# Substitutions at a nanobody's interface with PputGB1_4855

## The starting design

The starting design is a nanobody (VHH) modelled against the UPF0250 protein PputGB1_4855 from Pseudomonas putida.

Target sequence: MSEPDVKSHKIEFPCDDYPIKVIGDTVVGFKDTVIEILSKHAKVDLSTLAERQSKEGKYTTVQLHIVAESENQLHDINSALRATGIVKMVL

Starting nanobody: QVQLQESGGGLVQPGGSLRLSCAASGGTDESGLSSWVRQAPGEGREWVSSIDLIDDDEFYADSVKGRFTIARDNVKNTLYLLMDSLKSDDTAVYYCAKGTAIYGFYSFDHWGQGTQVTVSS

The two are predicted to dock like this:
Amino acid sequence: MSEPDVKSHKIEFPCDDYPIKVIGDTVVGFKDTVIEILSKHAKVDLSTLAERQSKEGKYTTVQLHIVAESENQLHDINSALRATGIVKMVL
Amino acid sequence: QVQLQESGGGLVQPGGSLRLSCAASGGTDESGLSSWVRQAPGEGREWVSSIDLIDDDEFYADSVKGRFTIARDNVKNTLYLLMDSLKSDDTAVYYCAKGTAIYGFYSFDHWGQGTQVTVSS
Repeated sequence: MSEPDVKSHKIEFPCDDYPIKVIGDTVVGFKDTVIEILSKHAKVDLSTLAERQSKEGKYTTVQLHIVAESENQLHDINSALRATGIVKMVL
Repeated sequence: QVQLQESGGGLVQPGGSLRLSCAASGGTDESGLSSWVRQAPGEGREWVSSIDLIDDDEFYADSVKGRFTIARDNVKNTLYLLMDSLKSDDTAVYYCAKGTAIYGFYSFDHWGQGTQVTVSS
């Protein structure tokens, strides 16, 4: 199998305060799209929401905390975010 | 295609410091993660540190937090890992890698050749 053989550091599940970061193209509705997708998959803490743009405004970052319950949940979130076509990176 | 070459490894005593470099060539990559990953003898690969190429946010494994610093130079297209307070557990081959974050985990699809870091008394 050609899958990566490197795992990030250990994550203990459930993680009640997982700081997810989503970076993508600066387009109208980027933040709302990200929040909508995250909310469908996880409990989201909107009070932790932060949004910023890159130096030239080409990219927008949305950060917020979610309750991460499993590795599969995080995989599903990444798949849904990338299916939008506007997401470059999920951390 | 991007080509990565690490340098700066060597033998150092516990408590010592090293600076690793990773030169990137063969293309422009303005997104994704630039990362350091290490592999100790007889072990799997362990993620060490990353910097995102869009925000310059830095991420560190718990085992290296406060001791290692990741940095990059956009002009030279070079990634650095400044390692301080080195311990024997840091002995490994260190690779720079590029990829994307996947599902809240790091995933890498381009790798350098590696540079050996040995910390021994």

Every structure and outcome here reflects a computational prediction, not a laboratory measurement. Numbering runs sequentially along each chain, without an antibody scheme, and residues belong to the binder unless marked as the target's.

In CDR2, D52, D55 and D57 form salt bridges with target K21, the latter two also reaching target R52. In CDR1, E30 pairs with target K58 and L33 rests on target M89. CDR3 lays I102, Y103 and F105 along the target's E71–N78 stretch, while F108 and framework residues gather around target V6.

## CDR1 and the CDR3 tip

Step 1. What is the likely effect of G32L, Y103L and F105L together?

Result: Likely a gain in binding, and this variant becomes the current lead. L32 reaches target Y59 and M89, where glycine only grazed M89. Y103 leaned on target L74, whereas L103 nestles among target I20, L74, I77, N78 and V90. Both it and A101 now form backbone hydrogen bonds with target V90. Position 105 moves from target E71 and H75 to D5 and K7. CDR3 appears to reseat itself, though this step cannot apportion credit.

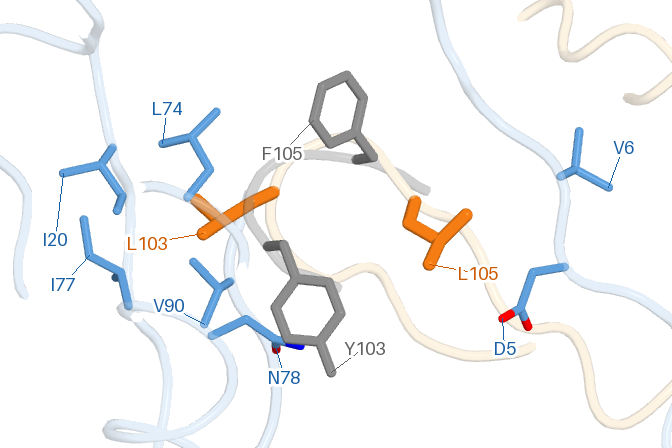
Y103L and F105L near target D5, V6, I20, L74 and V90, with old side chains gray, new ones orange and target residues blue. Dashes in these pictures mark polar contacts in a single prediction; the discussion ignores those that don't recur across predictions.

Step 2. Is E30V a predicted gain, loss or neutral change for binding?

Result: A predicted loss. E30 has no stable target partner in the current lead, and valine finds none either, so the contacts leave this unexplained.

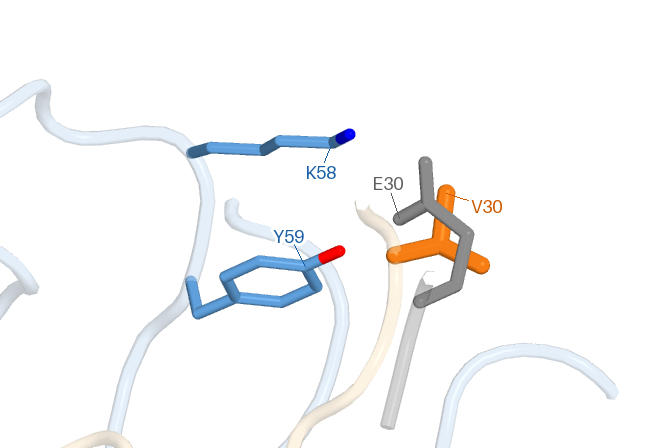
E30V with target K58 and Y59.

## CDR2 and the target's strands

Step 3. Would the I54H, D57Q, G104H variant be expected to bind less well than the current lead?

Result: No, it is predicted to bind about as well, and the lead stays. H54 keeps isoleucine's contacts with target I23 and Y59 but not S54. Q57 replaces the salt bridges to target K21 and R52 with hydrogen bonds. H104 retains a backbone bond to target S8 and adds contact with target K7, H9 and I11. Gains and losses may cancel.

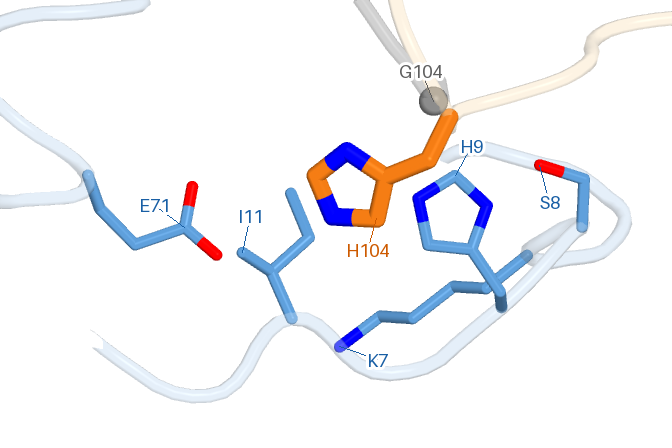
G104H with target K7, S8, H9 and I11.

Step 4. Does A101L look like a gain or a loss for modelled binding?

Result: Seemingly a loss. Leucine touches target L91, but alanine's backbone hydrogen bond to target V90 disappears. A small side chain probably lets the two backbones approach closely enough to pair.

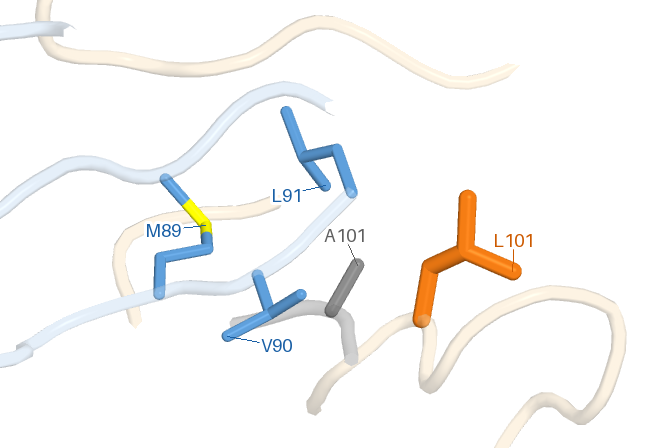
A101L with target M89, V90 and L91.

Step 5. What does D55Q do to the predicted interaction?

Result: It loosens the predicted interaction. Glutamine keeps the hydrogen bond to target T61 and meets target S54, but gives up the salt bridges to target K21 and R52. A neutral amide seems a poor substitute for an acid beside these positive charges.

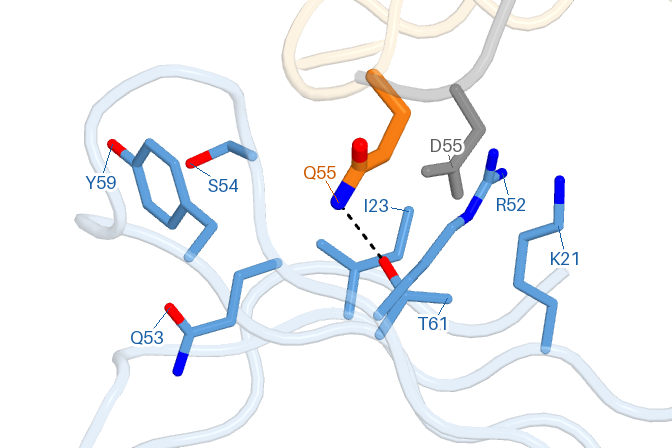
D55Q with target K21, R52, S54 and T61.

Step 6. What is the likely effect of L32N, T100Q and Y106V?

Result: Likely a large loss in binding, with no reliable placement of the nanobody. In the lead, L32 covers target Y59 and M89, T100 skims target K88 and M89, and Y106 lies against target V6 and S8. A polar residue at 32 and a smaller one at 106 could erode that packing, but no substitution can be singled out.

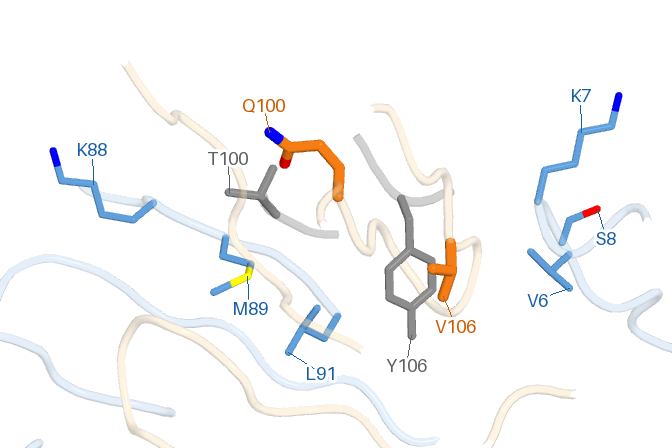
Y106V and T100Q with target V6, S8, K88 and M89.

## CDR3 between the target's N-terminus and helix

Step 7. Should S107W be labelled a gain, a loss or neutral for predicted binding?

Result: Neutral, and it is not carried forward. Serine's hydrogen bond to target D5 gives way to tryptophan lying across target M1, E3 and P4, with hydrogen bonds to target S2 and E3. Elsewhere, R45 loses its salt bridge to target E3 and W111 leaves target V6, which may offset the added contact.

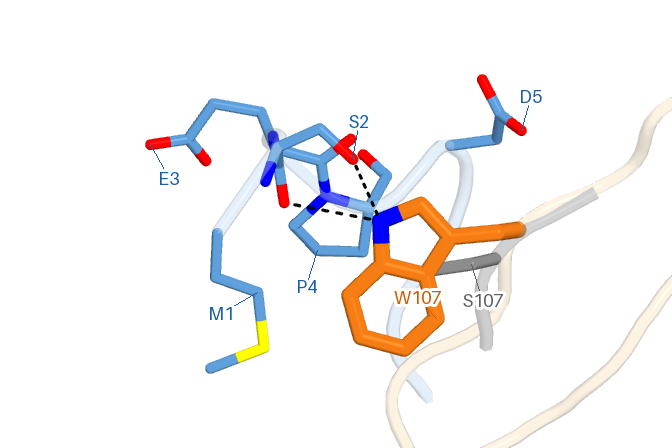
S107W with target M1 through D5.

Step 8. Would the L103Y variant be expected to bind less well than the current lead?

Result: Yes, less well in the prediction. Tyrosine keeps the backbone bond to target V90, but sits against target L74 and H75 and abandons the packing with target I20, I77, N78 and V90. This reversal isolates part of step 1 and suggests that the largely nonpolar pocket prefers leucine to a larger ring.

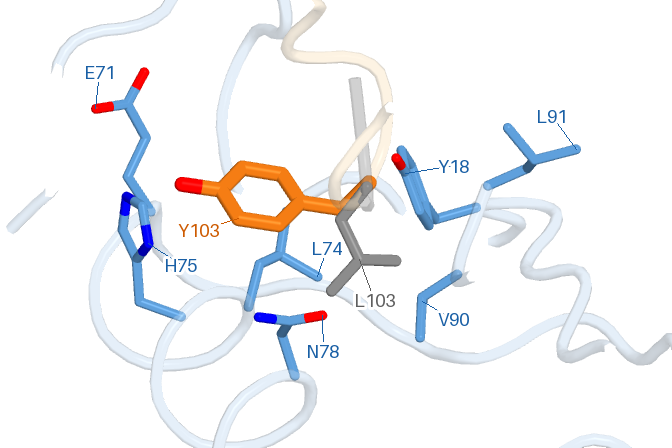
L103Y with target L74, H75, N78 and V90.

Step 9. Do A101V, I102E and F108L together look like a gain or a loss for modelled binding?

Result: Seemingly a large loss, and no trustworthy complex emerges. In the lead, A101 and I102 bond to the backbone of target V90, I102 also presses against target N78 and V90, and F108 covers target V6. Crowding at 101, a charge at 102 or losing the ring at 108 could each contribute.

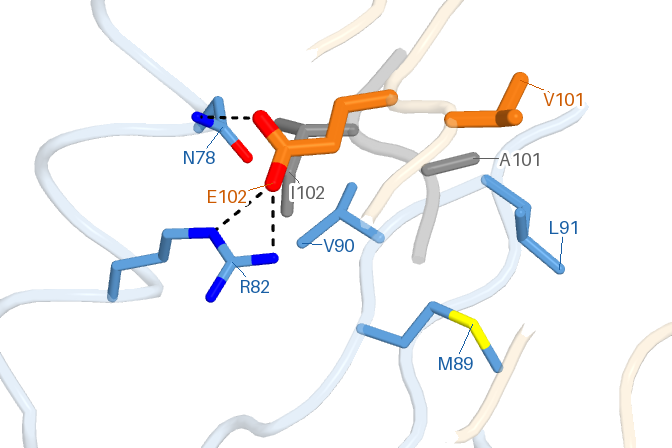
I102E and A101V with target N78, R82, M89 and V90.

## Around target K21 and I23

Step 10. What do L32M, D52E and I54H do to the predicted interaction?

Result: They loosen it greatly, leaving the modelled binding position uncertain. The lead uses L32 and I54 to flank target Y59, and D52 to pair with target K21. Glutamate keeps the charge but may be too long. I54H is tolerated in step 3, though in different company, so the cause remains open.

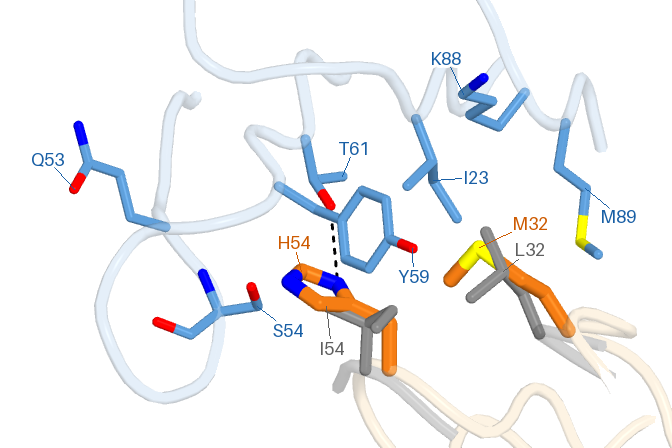
I54H and L32M with target I23, Y59, K88 and M89.

Step 11. What is the likely effect of D52N?

Result: Likely a loss in binding. Asparagine forfeits the salt bridge to target K21 and only brushes target I23, M89 and L91, while D55 loses its hydrogen bond to target T61. Since the size hardly changes, the missing charge is the probable cause.

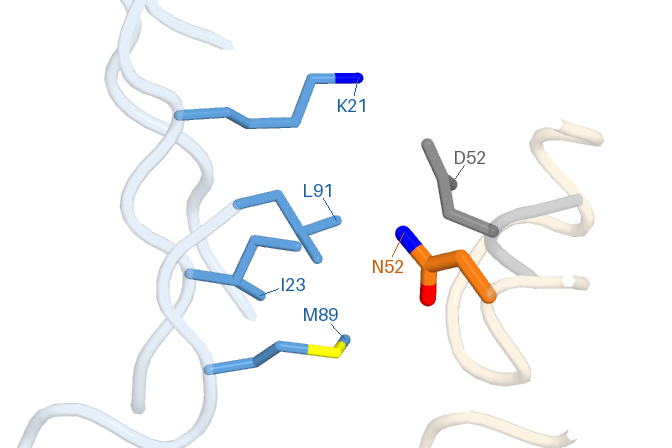
D52N with target K21, I23, M89 and L91.

## Between the target's helix and C-terminal strand

Step 12. Is I102W a predicted gain, loss or neutral change for binding?

Result: A large predicted gain, making this the current lead. Isoleucine touched target N78 and V90. Tryptophan spreads over target L81, R82, V87, K88 and V90, and a backbone hydrogen bond with target N78 replaces the one with V90. Its broad ring plausibly fills space between helix and strand that isoleucine leaves open.

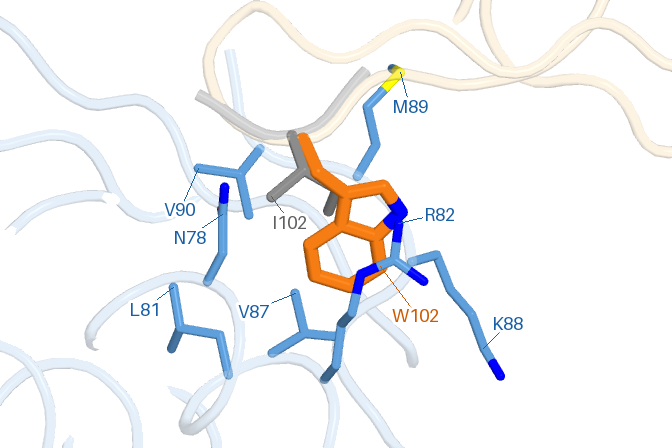
I102W with target N78, L81, R82, V87, K88 and V90.

Step 13. Would the L103F variant be expected to bind less well than the current lead?

Result: Yes, it is predicted to bind less well. Phenylalanine retains leucine's contacts with target Y18, I20, L74, N78 and V90 and adds I77, so the contacts alone give no reason. Taken with step 8, the result suggests that rigid rings fit here less comfortably than leucine.

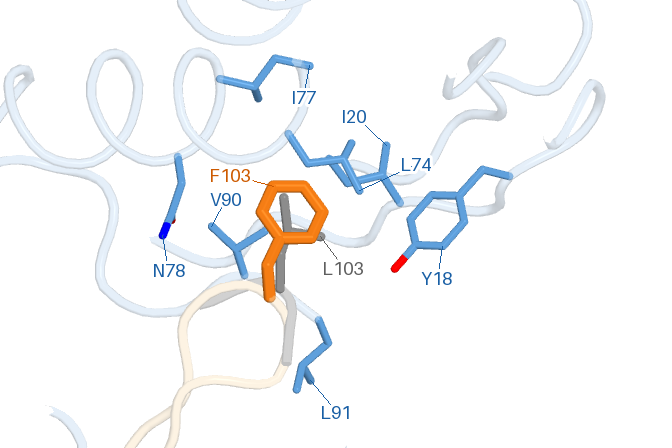
L103F with target Y18, I20, L74, I77 and V90.

## The backbone pairings of CDR3

Step 14. Do E30I, G104S and S107Y together look like a gain or a loss for modelled binding?

Result: Seemingly a gain, and all three enter the current lead. Where S107 hardly reached the target, Y107 lies over target M1, E3 and P4 and hydrogen-bonds to the backbone of target S2. S104 keeps the backbone bond to target S8, and position 30 still lacks a lasting partner. Tyrosine cannot simply take the credit, particularly as tryptophan makes similar contacts in step 7 without benefit.

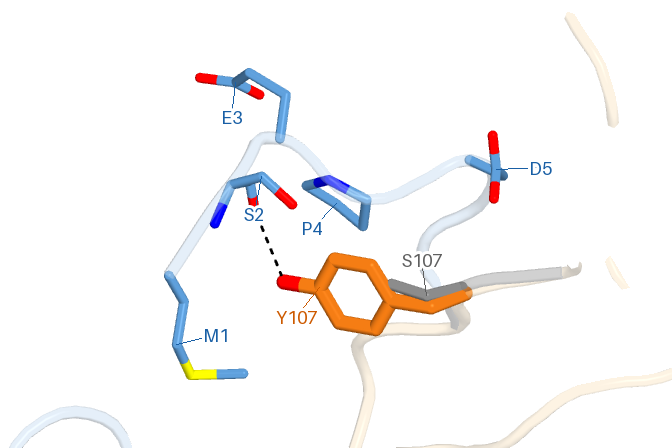
S107Y with target M1, S2, E3 and P4.

Step 15. What does S104G do to the predicted interaction?

Result: It loosens the predicted interaction sharply. Either residue bonds to the backbone of target S8, so local contacts do not explain the drop, although Y107 loses its bond to target S2 and R45 leaves target V6. Serine matters in this background, perhaps because glycine makes the loop too flexible.

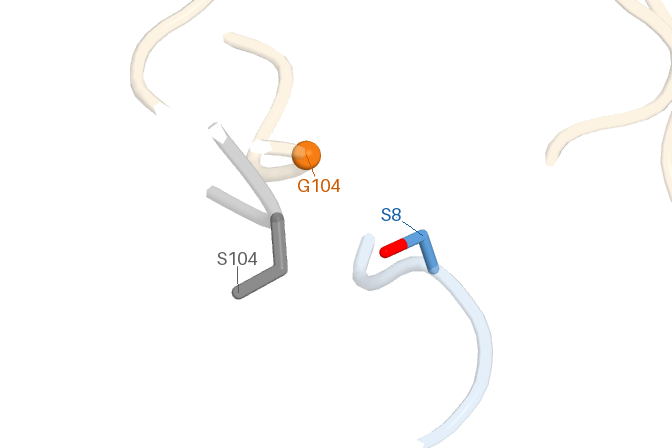
S104G with target S8.

Step 16. What is the likely effect of I54F, A101N and L103H?

Result: Likely a large loss in binding, with no dependable bound arrangement. The substitutions enlarge I54 beside target I23 and Y59, enlarge A101 beside target V90, and put a polar ring in L103's pocket. The latter two echo steps 4, 8 and 13, but their separate effects are unknown.

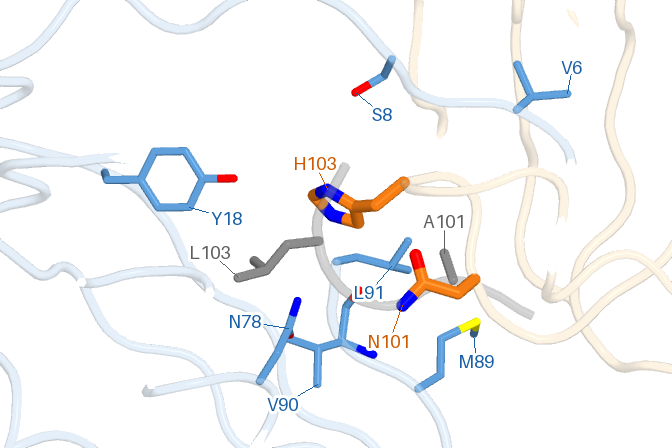
L103H and A101N, laid onto the earlier design's pose, with target Y18, N78, M89 and V90.

## What the target wants from a binder

The best design overall comes from step 14. It carries E30I, G32L, I102W, Y103L, G104S, F105L and S107Y, and is predicted to bind far better than the start, with a confidently modelled interface.

Final nanobody: QVQLQESGGGLVQPGGSLRLSCAASGGTDISLLSSWVRQAPGEGREWVSSIDLIDDDEFYADSVKGRFTIARDNVKNTLYLLMDSLKSDDTAVYYCAKGTAWLSLYYFDHWGQGTQVTVSS

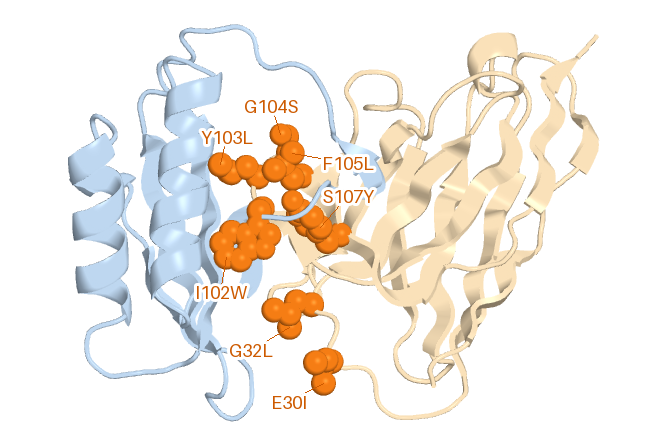
The whole final complex, with the target pale blue, the binder pale orange and side chains that differ from the start as orange spheres.

The predictions favor a CDR3 that pairs its backbone with target V90 on one side and target D5, V6 and S8 on the other. Within it, they prefer small alanine at 101, broad tryptophan at 102, aliphatic leucine at 103 and serine over glycine at 104. In CDR2, they favor aspartates at 52 and 55, facing the positive patch of target K21 and R52. L32, L105 and Y107 supply further packing, though they enter only in combinations.

The predictions argue against neutralizing D52 or D55, adding bulk at 101, placing an aromatic ring at 103, or returning 104 to glycine. Extra contacts alone, as with W107 and F103, do not ensure better predicted binding.